# Fitting a minibinder to a CopG-family helix

A phenylalanine sits midway along a helix of our target, a CopG-family ribbon-helix-helix protein from a Caldilineaceae bacterium. A 71-residue minibinder gathers several side chains around that ring. Every structure and binding effect here comes from prediction, not from a laboratory test.

The target: MVEELEQVAAAQNTSREELLNKAVSQFLYKVALEKMKAETAAYERMHAQLITEHLGEHVAIHNGQMVDHDSDLVALRKRIRQRFGRMPILLREVTLERVLPELLIRRPKLISTSYETTV

The starting binder: DEDEDEEEDELLRQFRAIVKAFKAAGVSTKIMRRAIEAARIFVSFYDSKEARELLKALEELLEEAEEDEDE

The two are predicted to dock like this:
Amino acid sequence: MVEELEQVAAAQNTSREELLNKAVSQFLYKVALEKMKAETAAYERMHAQLITEHLGEHVAIHNGQMVDHDSDLVALRKRIRQRFGRMPILLREVTLERVLPELLIRRPKLISTSYETTV
Amino acid sequence: DEDEDEEEDELLRQFRAIVKAFKAAGVSTKIMRRAIEAARIFVSFYDSKEARELLKALEELLEEAEEDEDE
């Protein structure tokens, strides 16, 4: 009887922690997704200027603004990681395409392009 | 935009529920640190007084949990 109560409490505690971990992971994912949607929209709004000034470079977009750029993605990623830590920052190559369809990204069997978007 | 405000409100509600759940149950500091990471992203993007207060509450819970886990 006492062992059954301890098993139920332990099971509930483990299940509660697993549920909370899932809820935290979902919250993190949703917040990052909403941020990246806003950054993608910012890229689209700035696109004409970006192709004029930075075509073929990588840009870092944070809270609706380009905060850095570099032709070398590795160098850019290192600087962004140092300045912003684990904050989701859009790292996007500036191409002639203004809009990148999200459906194509979510169905990679036809597209093997990887953009440096961290979610 | 109006849709963004609705998403902010839903996310803020989830944030409050997470903080309430942490108060009700002891959880590992790893999960708390992940929640703080998410909360900092939320505050960076959806900055508000309530969001900052929730983040502070979560940080205080982490500090208390670390003190309790001290050897």

That phenylalanine is target F27, in a nonpolar stripe with L20, V24, L28 and V31. Two binder helices cover the stripe, and the second also reaches target loop residues N63, R86, M87 and P88. Each round mutates the baseline, meaning the best design so far.

## Round 1: S44H

Versus the baseline, S44H is predicted to bind worse. Binder S44, late in the second helix, makes two hydrogen bonds with target N63, one involving backbone. Histidine rests against N63 but loses the backbone bond, so its ring may fit this loop less well.

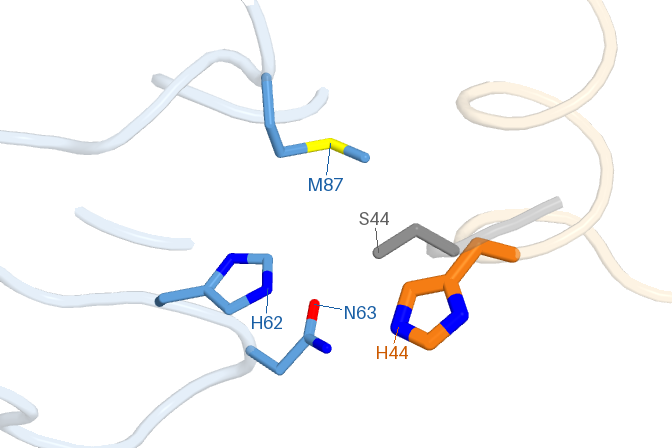
S44H near target H62, N63 and M87, with the old side chain gray, the new one orange and target residues blue. Each close-up shows one of several predicted models, with close polar atoms joined by dashes; the text follows the consensus of the predictions, so the two can differ.

## Round 2: A38I

Computed against the baseline, A38I comes out negative for binding. This second-helix alanine lies against target F27 and L28. Isoleucine adds target V24, but binder I18 loses target L20 and binder I41 loses target V31. Despite some new contacts elsewhere, the branched side chain probably crowds an already snug fit.

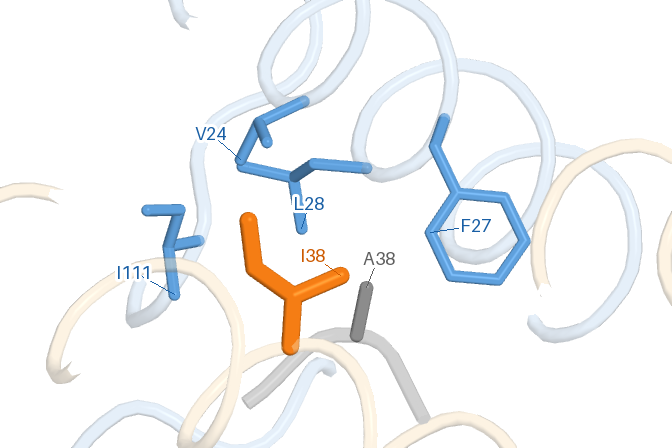
A38I with target V24, F27 and L28.

## Round 3: F22Y

Next we look at F22Y, and the predicted call is reduced binding. Both rings touch target L20 from the first helix, so the contacts don't explain the drop. Possibly the added hydroxyl is unwelcome beside a leucine.

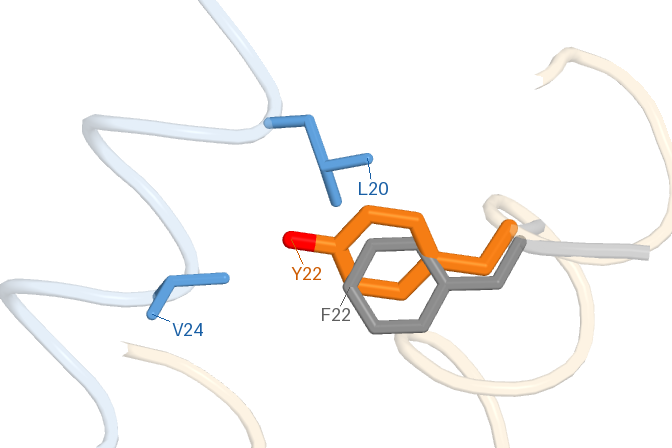
F22Y beside target L20 and V24.

## Round 4: R40K

Bottom line on R40K: predicted binding is essentially unaffected. Either side chain only grazes target M87 from the second helix, and the positive charge is preserved. We keep the starting design.

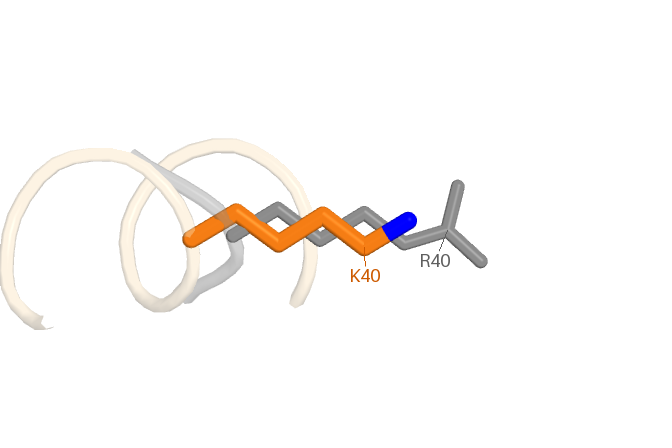
R40K, with no target residue near enough to draw.

## Round 5: R34M

I'd call R34M a predicted winner for binding the target. In the second helix, binder R34 hydrogen-bonds to target N21 and S25. Methionine gives up those bonds, stays against S25 and adds target V24, which binder F22 now touches too. Covering that nonpolar valine plausibly matters more than the polar bonds. R34M enters the baseline.

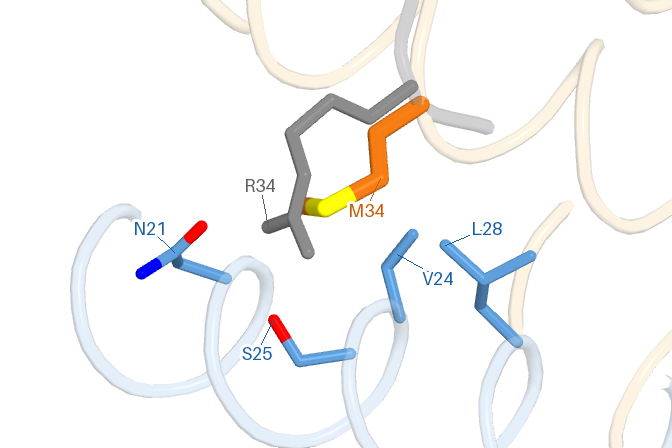
R34M among target N21, V24, S25 and L28.

## Round 6: E7T/F45L

The E7T/F45L change helps predicted binding. Binder E7, in the first helix, sits close to target E34, and threonine keeps the contact without the like-charge repulsion. At the end of the second helix, leucine retains phenylalanine's contacts with target E34 and K35 but lets go of target A38. Charge relief or a better fit could be responsible; we can't separate them. Both mutations carry forward.

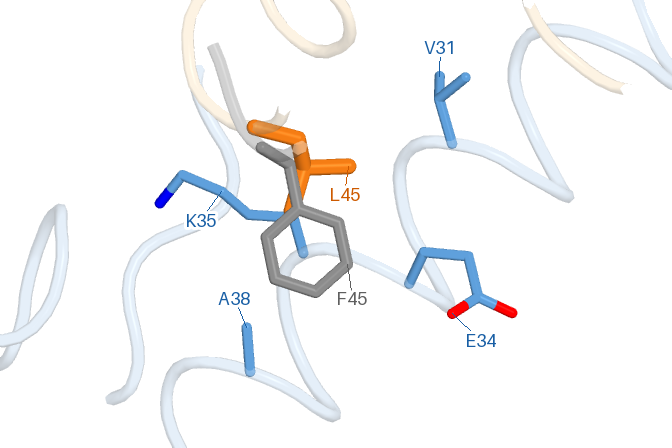
F45L with target V31, E34, K35 and A38.

## Round 7: S44D/L45V

Versus the new baseline, S44D/L45V is expected to bind about equally well. Aspartate keeps a hydrogen bond to target N63 and forms a salt bridge with target K35, but approaches negatively charged target E39. Valine holds K35 and loses target E34. Gains and losses may cancel, and the baseline stays.

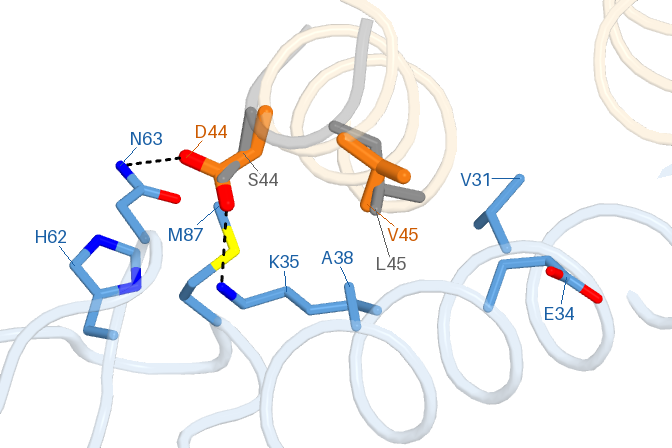
S44D/L45V near target E34, K35, N63 and M87.

## Round 8: M34K

For M34K, the computed outcome is flat. Baseline methionine touches target V24, S25 and L28. Lysine keeps all three and restores hydrogen bonds to target N21 and S25. So charge is tolerated here, and what these two flexible chains share, unlike the original arginine, is contact with V24 and L28. Methionine stays.

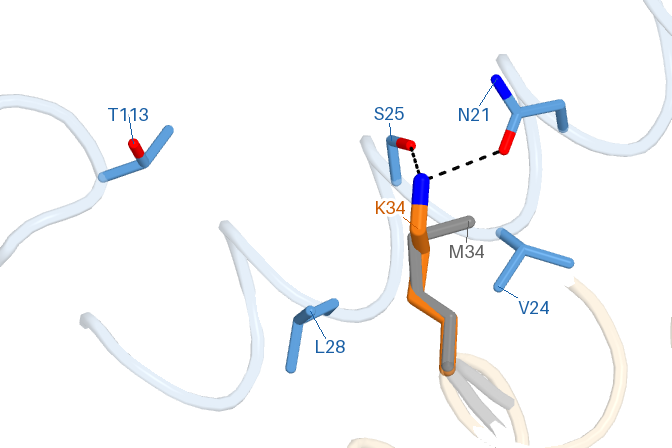
M34K among target N21, V24, S25 and L28.

## Round 9: I31V

Now take I31V, which does little to predicted binding. Early in the second helix, isoleucine touches target E17, N21 and V24. The shorter valine loses only E17, suggesting that this contact is dispensable.

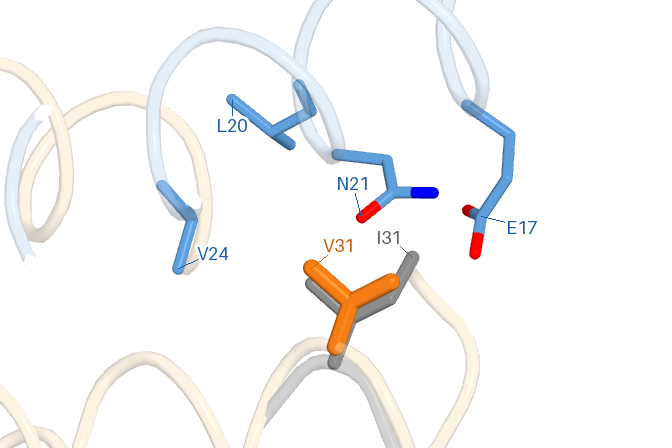
I31V facing target E17, L20, N21 and V24.

## Round 10: L45N

The bottom line on L45N is about the same modelled binding. Asparagine stays against target K35 and trades leucine's packing on target E34 for a hydrogen bond to its backbone. Apparently a polar side chain of similar size serves too.

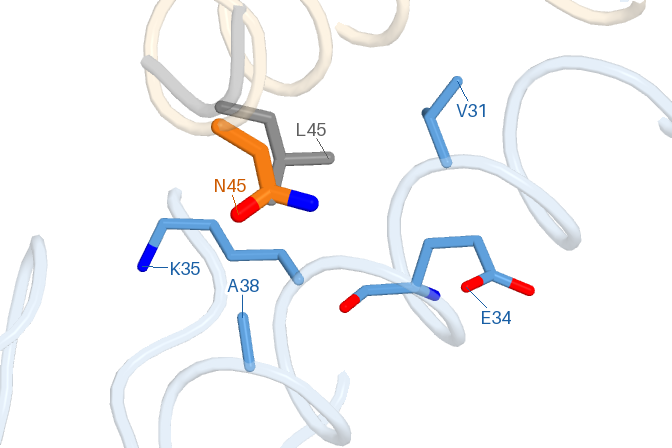
L45N beside target E34 and K35.

## Round 11: A21S/E37Q

I'd call A21S/E37Q neutral for predicted binding. In the first helix, alanine barely reaches target L20; serine settles against it and makes a backbone hydrogen bond with target R16. In the second, glutamine keeps glutamate's contacts with target L28 and R86 but loses the R86 salt bridge. Either that bridge matters little or serine compensates.

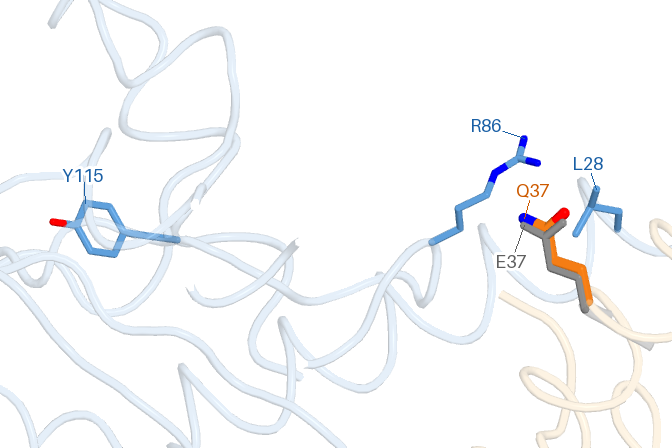
E37Q with target L28, R86 and Y115.

## Round 12: L45W/Y46G

The L45W/Y46G change hurts predicted binding badly. In the baseline, binder L45 lies against target E34 and K35, while Y46, in the following loop, only brushes E34. The mutant has no reliable bound arrangement, so there are no new contacts to read. Tryptophan may be too bulky, or glycine may loosen the helix end.

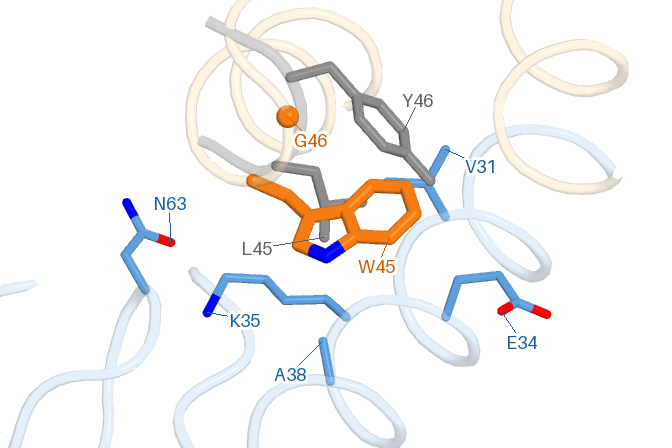
L45W/Y46G near target E34, K35, A38 and N63.

## Round 13: E10D/L45Y

Versus the baseline, E10D/L45Y is predicted to bind far worse. First-helix position 10 hardly touches target K30 with either acid. Tyrosine at 45 leaves target E34 and K35 for target A38, while binder F42 loses target F27 and binder S44 loses its bond to target N63. I suspect the large ring displaces the helix end, though E10D could contribute.

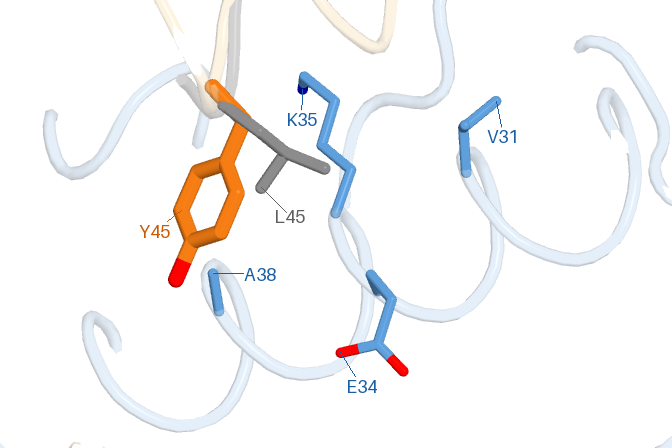
L45Y with target V31, E34, K35 and A38.

## Round 14: G26E

Computed against the baseline, G26E is flat for binding. This position lies in the loop between the binder's helices, where neither glycine nor glutamate makes steady contact with the target.

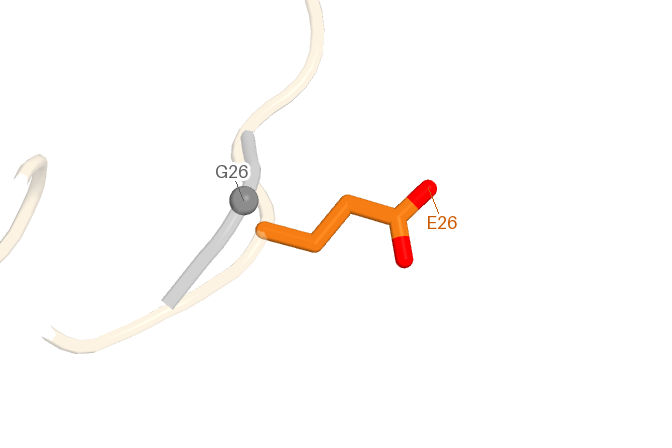
G26E, with no target residue close enough to show.

## Round 15: I18V/A25Y

With I18V/A25Y, the predicted call is no real change in binding. Shortening first-helix I18 keeps target V24 but loses target F27. In the binder's loop, tyrosine rests on target R16, which alanine scarcely reaches. One may offset the other.

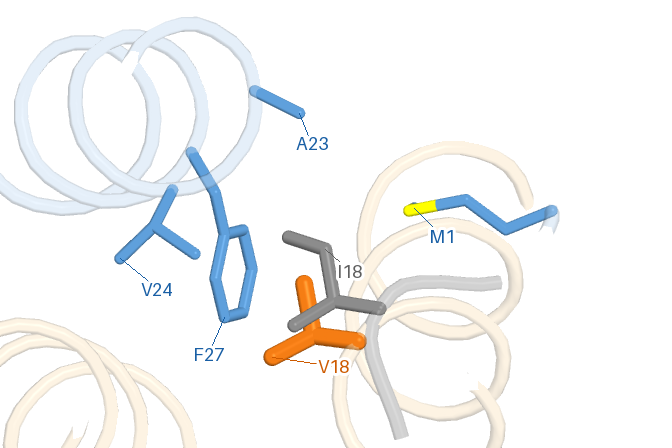
I18V near target A23, V24 and F27.

## Round 16: F15L/R40G

Bottom line on F15L/R40G: expected binding is about unchanged. From the first helix, leucine touches target F27 just as phenylalanine does, so an aromatic partner seems unnecessary. Position 40 remains marginal to target M87. Neither mutation is kept.

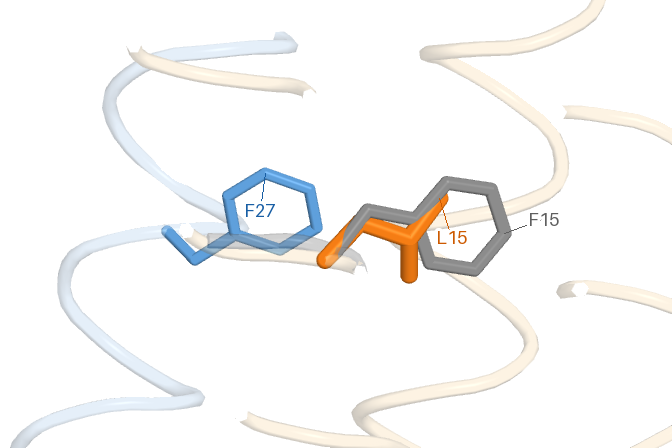
F15L against target F27.

## What this target wants

The best design comes from round 6 and carries E7T/R34M/F45L. It is predicted to bind far better than the start, with a confidently modelled interface.

The final binder: DEDEDETEDELLRQFRAIVKAFKAAGVSTKIMRMAIEAARIFVSLYDSKEARELLKALEELLEEAEEDEDE

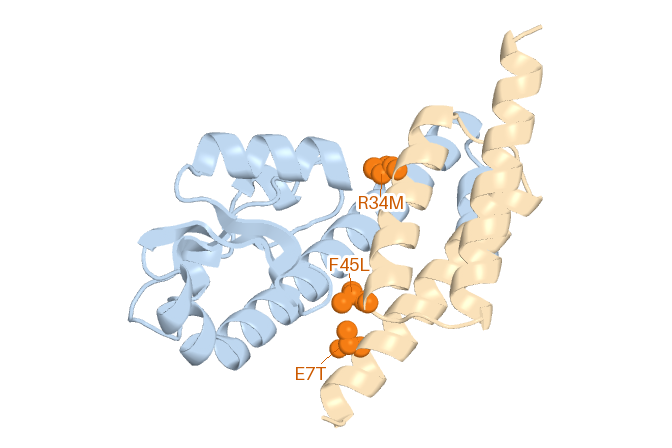
The final complex, with the target pale blue, the binder pale orange and side chains that differ from the start as orange spheres.

The predictions favor nonpolar coverage of the target's stripe. Binder L11, F15, I18 and F42 surround target F27, binder F22 and I31 help cover target V24, and binder I41 lies across target V31 and P88. On the binder, they favor a small alanine at 38, phenylalanine over tyrosine at 22, and methionine or lysine over arginine at 34.

Toward the other end, they favor a compact hydrogen-bonding residue at binder 44, facing target N63, and a medium side chain at 45, either leucine or asparagine. An uncharged residue at 7, beside target E34, looks sensible, though it is never tested alone. Binder positions 26 and 40 appear permissive.

Avoid isoleucine at binder 38 and histidine at 44, and be wary of large rings at 45, remembering that those always change alongside another mutation.